Nanobody design against human pterin-4-alpha-carbinolamine dehydratase

The target is human pterin-4-alpha-carbinolamine dehydratase: AGKAHRLSAEERDQLLPNLRAVGWNELEGRDAIFKQFHFKDFNRAFGFMTRVALQAEKLDHHPEWFNVYNKVHITLSTHECAGLSERDINLASFIEQVAVSMT

The starting nanobody, numbered sequentially along its chain, is: EVQLLESGGGLVQPGGSLRLSCAASGFTLRLSAMSWVRQAPGKGPEWVSGILGFDGTTYYADSVKGRFTISRDNSKNTLYLQMNSLRAEDTAVYYCARTLFIGSPSGFTEIYRGQGTLVTVSS

Predicted structure:
Amino acid sequence: AGKAHRLSAEERDQLLPNLRAVGWNELEGRDAIFKQFHFKDFNRAFGFMTRVALQAEKLDHHPEWFNVYNKVHITLSTHECAGLSERDINLASFIEQVAVSMT
Amino acid sequence: EVQLLESGGGLVQPGGSLRLSCAASGFTLRLSAMSWVRQAPGKGPEWVSGILGFDGTTYYADSVKGRFTISRDNSKNTLYLQMNSLRAEDTAVYYCARTLFIGSPSGFTEIYRGQGTLVTVSS
Repeated sequence: AGKAHRLSAEERDQLLPNLRAVGWNELEGRDAIFKQFHFKDFNRAFGFMTRVALQAEKLDHHPEWFNVYNKVHITLSTHECAGLSERDINLASFIEQVAVSMT
Repeated sequence: EVQLLESGGGLVQPGGSLRLSCAASGFTLRLSAMSWVRQAPGKGPEWVSGILGFDGTTYYADSVKGRFTISRDNSKNTLYLQMNSLRAEDTAVYYCARTLFIGSPSGFTEIYRGQGTLVTVSS
């Protein structure tokens, strides 16, 4: 695995619109993206987090997140490059795939 | 505008090989998660293989692992599927897709897909 690199403006233009279309937003003041997920109950929220955690470990890249009952708030950024990298994009995309599969 | 154009399908004998191509335009293929998905006549879609954006990590369905190889040529903005040791059950229309994530047999989310190219494996 190579060193994570902060996304260029061109890469952001190609990648972020797809994630924004499904509800990811950029934070003000921090180069990061975030989304809140809402589930029917705790079991579905926890199952979602469990599946995401397994892939995060496989990708060697982990979210900043918290859970309150049936809600999960996820923030993605790459500490190594102090901002968004390909790792954040790939993890966000997988998170969306898991979310779709659980609804 | 985004376009995905598959080619390279045809009739081949069992045990034979084909290479499918997918010419992409309207987006940068290197940055995108891409997949091959196939659909046999009268059946639902089946995810076959995927390649992640950036480093190009590849994944395969168990049914094709060891026989198929996904690859890309970023200078030509083109995705490939090399299919070896073909079997009758590989007969399907093969689609190239830009996906939100790499996909898996249990699910995938297509952003765009092409028209498909028919592969027939028959004696």

Structures and outcomes alike come from a computer model's view of the interface, with nothing measured in a lab.

Round 1 makes the change G107L in the binder's CDR3, and predicted affinity falls. The glycine only grazes target Q97, whereas leucine lies against target Q97 and S101. Binder I102 and F108 also pick up contacts, but binder F101 loses its packing with target S93. Added contacts need not improve an interface, and the starting design remains the parent sequence, the best so far.

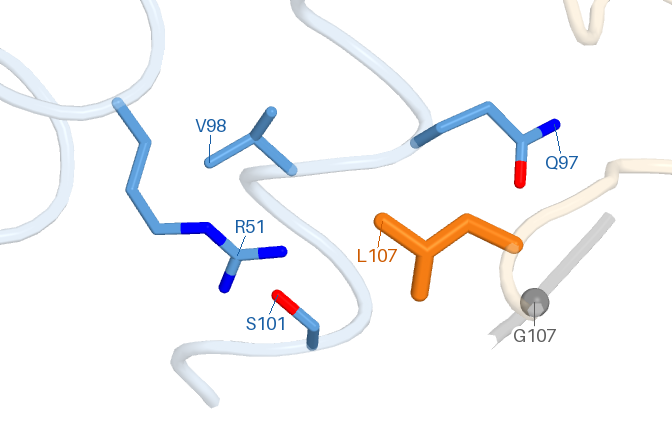
G107L near target Q97 and S101, with the old side chain in gray, the new one in orange and target residues in blue. The close-ups each come from a single predicted structure, whose polar contacts are dashed; only those that persist from model to model count as bonds in the text.

Round 2 combines L29I+D55G+G103A+I111L. The variant is far less likely to bind, by the model, and has no reliable placement on the target. In the parent sequence, I111 rests against target N18 and G103 brushes target Q97, while L29 and D55 make no lasting contact. Disturbing CDR3 may be the cause, but the four changes cannot be separated.

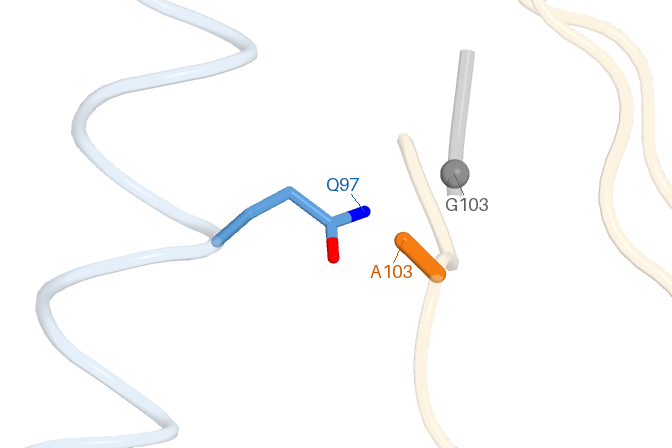
G103A beside target Q97.

In round 3, S104G in CDR3 gives a much lower predicted affinity. The serine has only a glancing contact with target Q97, yet without it the binder's position becomes uncertain. So small a contact hardly explains the loss; glycine may loosen the loop at a point where its shape matters.

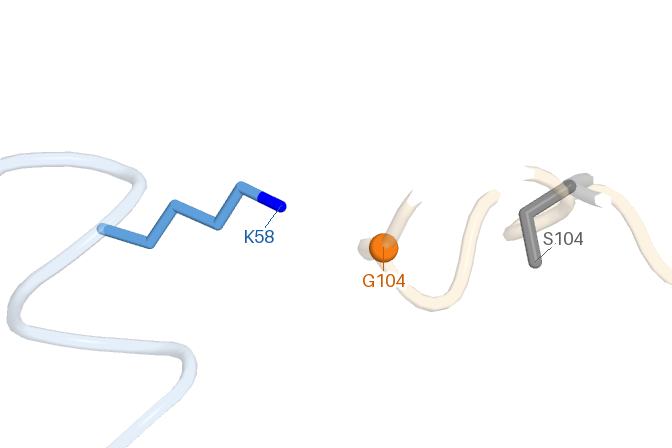
S104G and target K58, with the old binder superimposed on the new pose.

Round 4 tries F108S, also in CDR3. Predicted affinity falls, and the model no longer settles on a binding arrangement. The phenylalanine has no consistent partner on the target, so the contacts do not explain why a small polar residue does worse. The parent sequence is still the starting design.

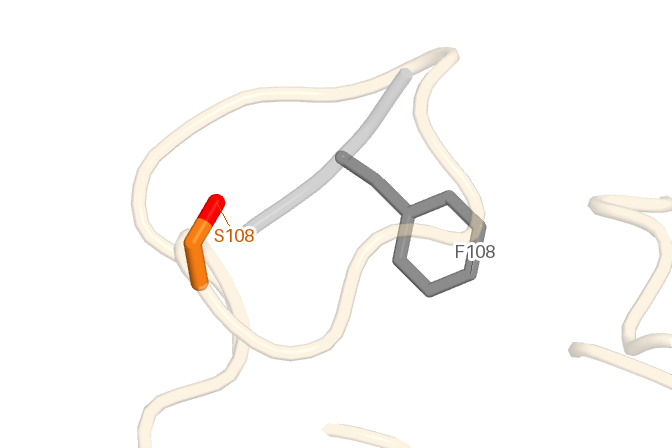
F108S, with the old binder overlaid on the new pose and no target residue near enough to draw.

With L52Y in round 5, predicted affinity falls sharply. This CDR2 leucine sits at the edge of contact with target N90, and the tyrosine variant cannot be placed with confidence. A plausible reading is that a long, rigid aromatic side chain does not fit the space that leucine occupies.

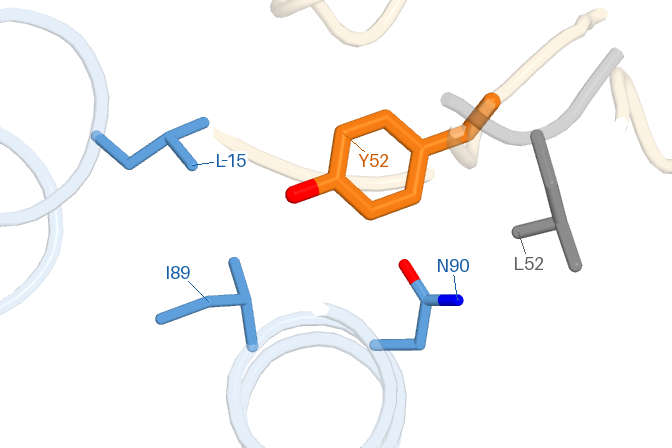
L52Y with target L15, I89 and N90.

Round 6 introduces S32F+F101Y+I102V+F108G, and predicted affinity rises slightly. In CDR1, S32 has no lasting contact, but F32 lays its ring against target Q14 and L15. In CDR3, F101 packs with target S93 and Q97, whereas Y101 packs with S93 and F94 and hydrogen bonds to target Q55. Binder V102 gives up a faint contact with target Q97, and G108 gains one.

There are costs too: binder R98 loses its hydrogen bond to the backbone of target Q14, and binder I111 leaves target N18. This trade may be why the gain is small, and the round alone credits no single change. All four pass into the new parent sequence.

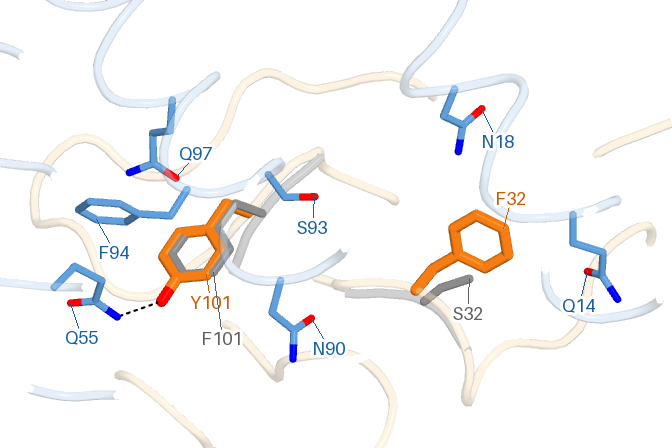
F101Y and S32F among target Q14, Q55, S93, F94 and Q97.

Round 7 reverses one of them with Y101F, and predicted affinity is essentially unchanged. Removing the hydroxyl removes the hydrogen bond to target Q55, but the ring still covers target S93 and F94 and also meets Q97. Binder I111 returns to target N18. The ring therefore seems to matter more than its hydrogen bond, though the parent sequence keeps Y101.

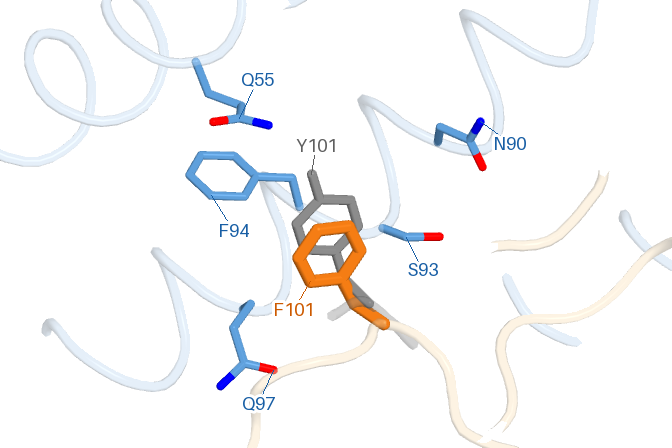
Y101F with target Q55, S93, F94 and Q97.

Round 8 makes another reversal, G108F, which leaves the design far less likely to bind, by the model. Glycine only skims target Q97, and with phenylalanine no dependable complex emerges. G108 thus matters in this parent sequence. Since serine does worse than phenylalanine in round 4, albeit in a different background, the benefit may come from the backbone shapes open to glycine more than from small size.

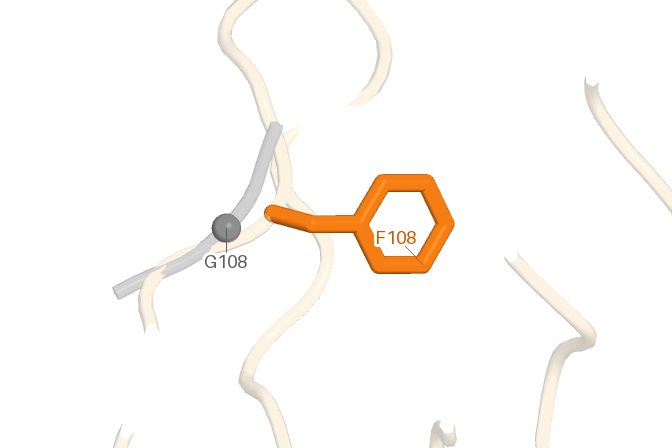
G108F, with the old binder superimposed on the new pose and no target residue within drawing range.

Round 9 tests T28S+Y59N+Y101F+G108E. Predicted affinity is lower, and the binder shifts on the target. S28 keeps the backbone hydrogen bond to target Q14 but lacks threonine's second bond to it, while position 59 stays out of contact. F101 loses target Q55 and S93, and E108 leans on target V100. Y101F is neutral alone, so suspicion falls on the other changes or on the combination.

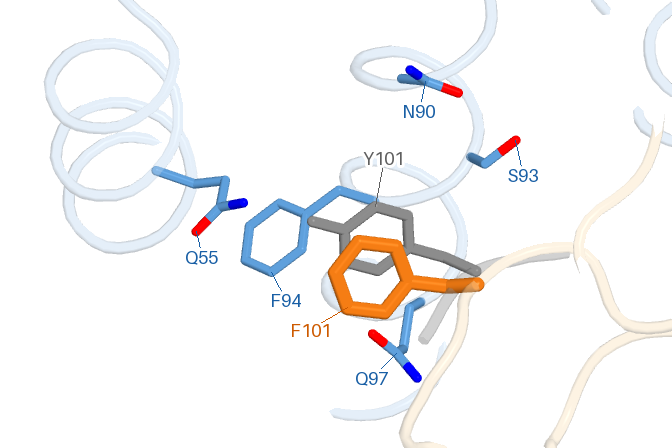
Y101F near target Q55, S93, F94 and Q97.

In round 10, G53W+Y101F+P105G+G107R makes predicted affinity fall steeply, leaving no trustworthy structure to inspect. In the parent sequence, G53 lies just within reach of target N90, Y101 bonds to target Q55, and P105 and G107 have no regular partners. Large residues in place of two glycines could crowd the loops, and losing proline could slacken CDR3, but neither idea is tested separately.

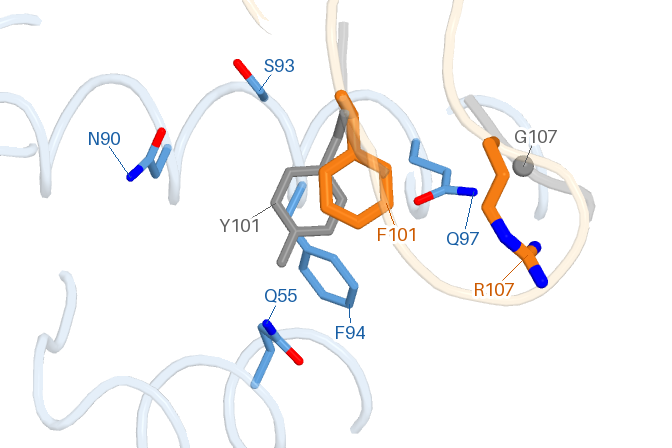
Y101F and G107R with target Q55, S93, F94 and Q97.

Round 11 adds a hydroxyl in CDR2 through F54Y, and predicted affinity falls. Phenylalanine nestles against target L7, L15 and E86. Tyrosine keeps the latter two but leaves L7 and hydrogen bonds to target E11. The binder moves and gains some contacts, yet its R30 loses the salt bridge to E11, and its Y101 loses target Q55 and F94. This leucine-lined patch appears to prefer a wholly nonpolar ring.

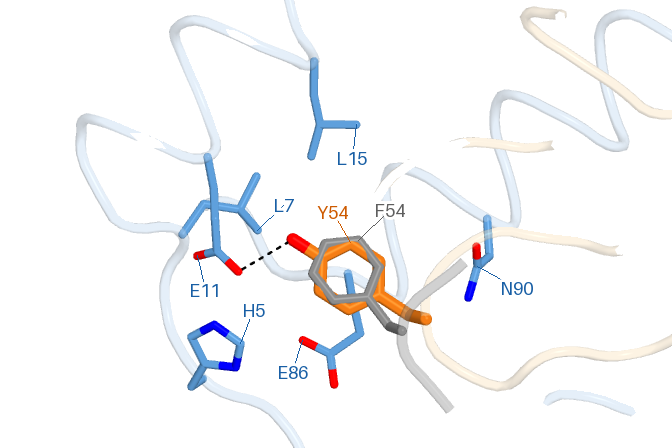
F54Y among target L7, E11, L15 and E86.

Round 12 brings R30Q+L100H+Y101F+S104L, and the result is less likely to bind, by the model. Neutral Q30 cannot replace arginine's salt bridge with target E11, and H100 trades leucine's packing against target E96 for faint contacts with N90 and S93. F101 stays on that target helix, while L104 reaches target Q55 and K58. As the binder repositions, its T28 loses both hydrogen bonds to target Q14. The new contacts apparently fail to repay these losses.

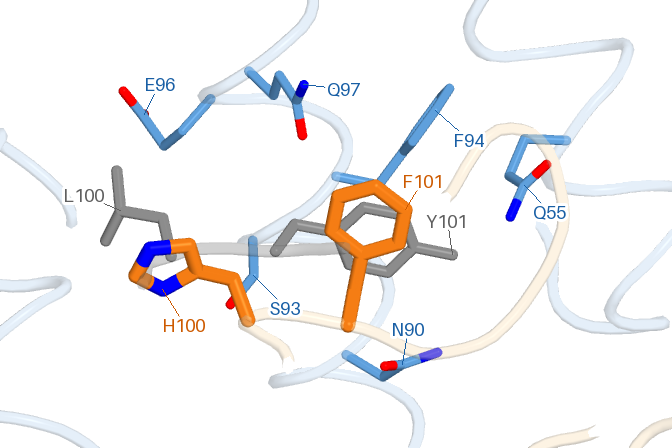
Y101F and L100H beside target N90, S93, F94, E96 and Q97.

For Y101Q, in round 13, predicted affinity is lower. Glutamine could in principle hydrogen bond to target Q55 as tyrosine does, but it has no ring to spread over target S93 and F94, and the binding geometry becomes uncertain. Together with the tolerance for phenylalanine, this suggests that aromatic packing is the main job of binder position 101.

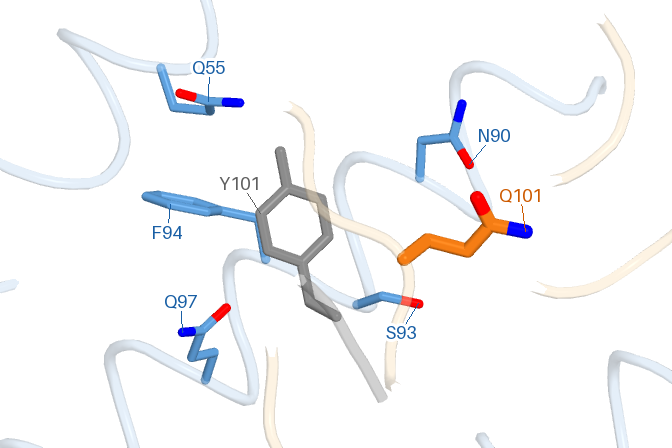
Y101Q with target Q55, S93 and F94.

Round 14 restores the original serine with F32S. Predicted affinity falls. The packing against target Q14 and L15 disappears and the binder shifts, parting its L31 from target L15 and its Y101 from target Q55. Binder R98 and I111 regain their starting contacts, but this does not make up the difference. The single reversal supports F32 as a contributor in round 6, probably because its ring covers nonpolar surface on the target helix.

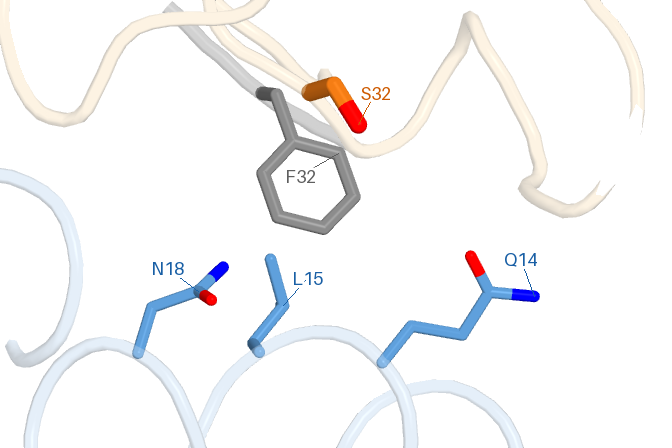
F32S next to target Q14, L15 and N18.

Round 15 places R98Y at the base of CDR3, and predicted affinity is slightly lower. Arginine scarcely reaches target N18, whereas tyrosine hydrogen bonds to it. Binder F54 and I111 also gain packing, with target E11 and N18 respectively. These contacts do not account for the small decline, and the parent sequence remains that of round 6.

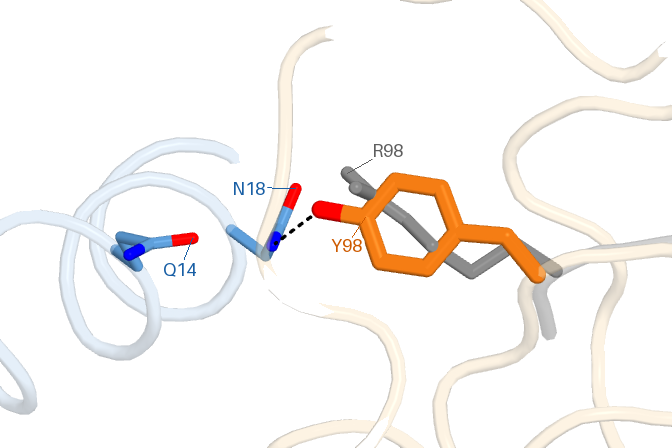
R98Y near target Q14 and N18.

Round 16 makes L29I in CDR1, and the design is more likely to bind, by the model. Neither side chain holds a contact with the target, so any explanation is indirect: isoleucine, branched closer to the backbone, may better support the loop carrying T28, R30 and F32. L29I joins the parent sequence. It also appears in the unfavorable set of round 2, a reminder that a group's result is no verdict on each member.

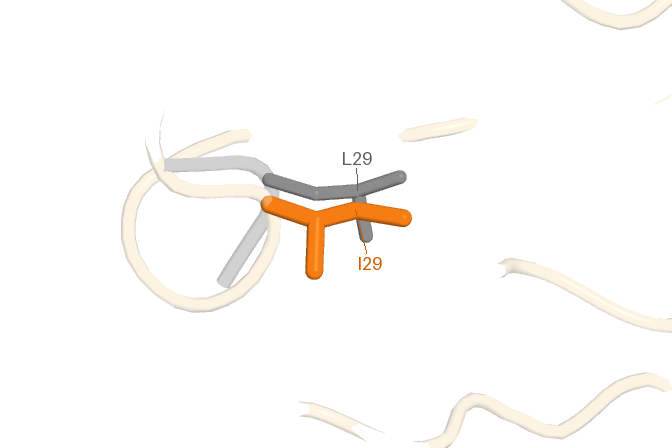
L29I, with no target residue close enough to show.

Round 17 applies F32Y+Y101F+V102I+I111L. Predicted affinity is far lower, and the model finds no convincing fit. Binder V102 and I111 have no stable target contacts beforehand, and Y101F is tolerated in round 7. That makes the hydroxyl added to F32, which lies against target Q14 and L15, a suspect, though an unproven one. Even conservative changes can be costly together.

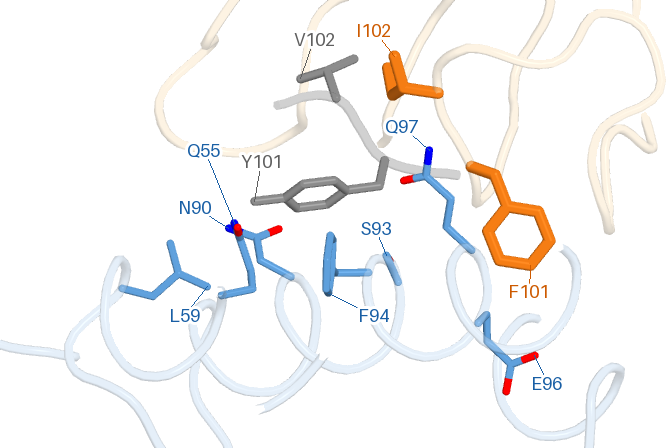
Y101F and V102I with target Q55, S93, F94 and Q97.

With F27L+L52D+F54Y+G107N in round 18, predicted affinity falls a long way, and the new arrangement is too uncertain to read. In the parent sequence, F27, L52 and G107 lightly touch target Q14, N90 and Q97 respectively, while F54 sits against target L7, L15 and E86. F54Y is unfavorable alone in round 11, and aspartate at 52 may add repulsion by bringing negative charge toward target E86.

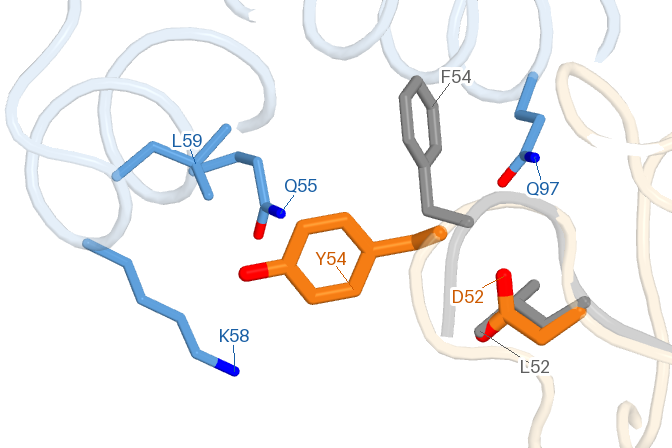
F54Y and L52D with target Q55, K58, L59 and Q97, the old binder overlaid on the new pose.

Round 19 adds a methyl group in CDR2 with G53A, and predicted affinity rises. Alanine, like glycine, only grazes target N90, and the differences appear elsewhere. Binder F54 gains packing with target I89, R98 hydrogen bonds to target N18, and T109 hydrogen bonds to target Q97, while L100 loses target S93. Alanine may restrict the loop to a shape that seats the whole binder better. The change is kept.

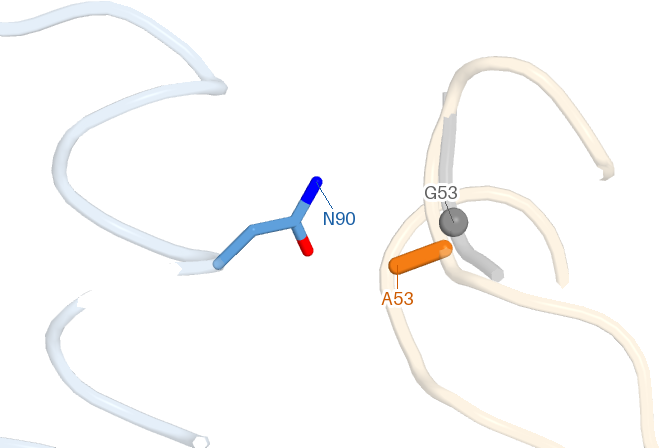
G53A beside target N90.

The best design carries L29I+S32F+G53A+F101Y+I102V+F108G, with a confidently modelled interface and a far higher predicted affinity than the start. Its sequence is: EVQLLESGGGLVQPGGSLRLSCAASGFTIRLFAMSWVRQAPGKGPEWVSGILAFDGTTYYADSVKGRFTISRDNSKNTLYLQMNSLRAEDTAVYYCARTLYVGSPSGGTEIYRGQGTLVTVSS

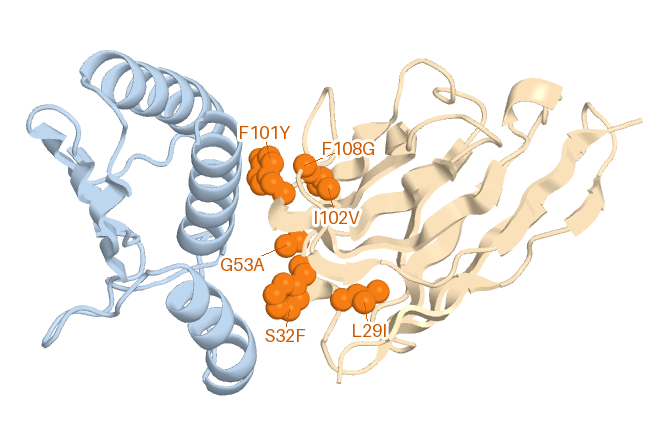
The whole final complex, with the target in pale blue, the binder in pale orange and the side chains that differ from the start as orange spheres.

The predictions favor a binder that lays three aromatic rings on this largely helical site. F32 covers target Q14 and L15, F54 meets target L7, E86 and I89, and Y101 lies across target S93, F94 and Q97. Phenylalanine is preferred over serine at 32 and over tyrosine at 54, while either tyrosine or phenylalanine serves at 101. Leucines complete the packing, with binder L31 on target E11 and Q14, L52 on target N90, and L100 on target E96 and Q97.

Around these, the favored design has a positive residue, R30, paired with target E11, and hydrogen bonds from T28 to target Q14, R98 to target N18 and T109 to target Q97. The predictions also reward isoleucine at 29, alanine at 53 and glycine at 108, which touch the target little or not at all and probably act through loop shape. They argue against tyrosine at 52, glutamine at 101, glycine at 104 and leucine at 107, and against gaining a hydrogen bond at the expense of established packing and the salt bridge.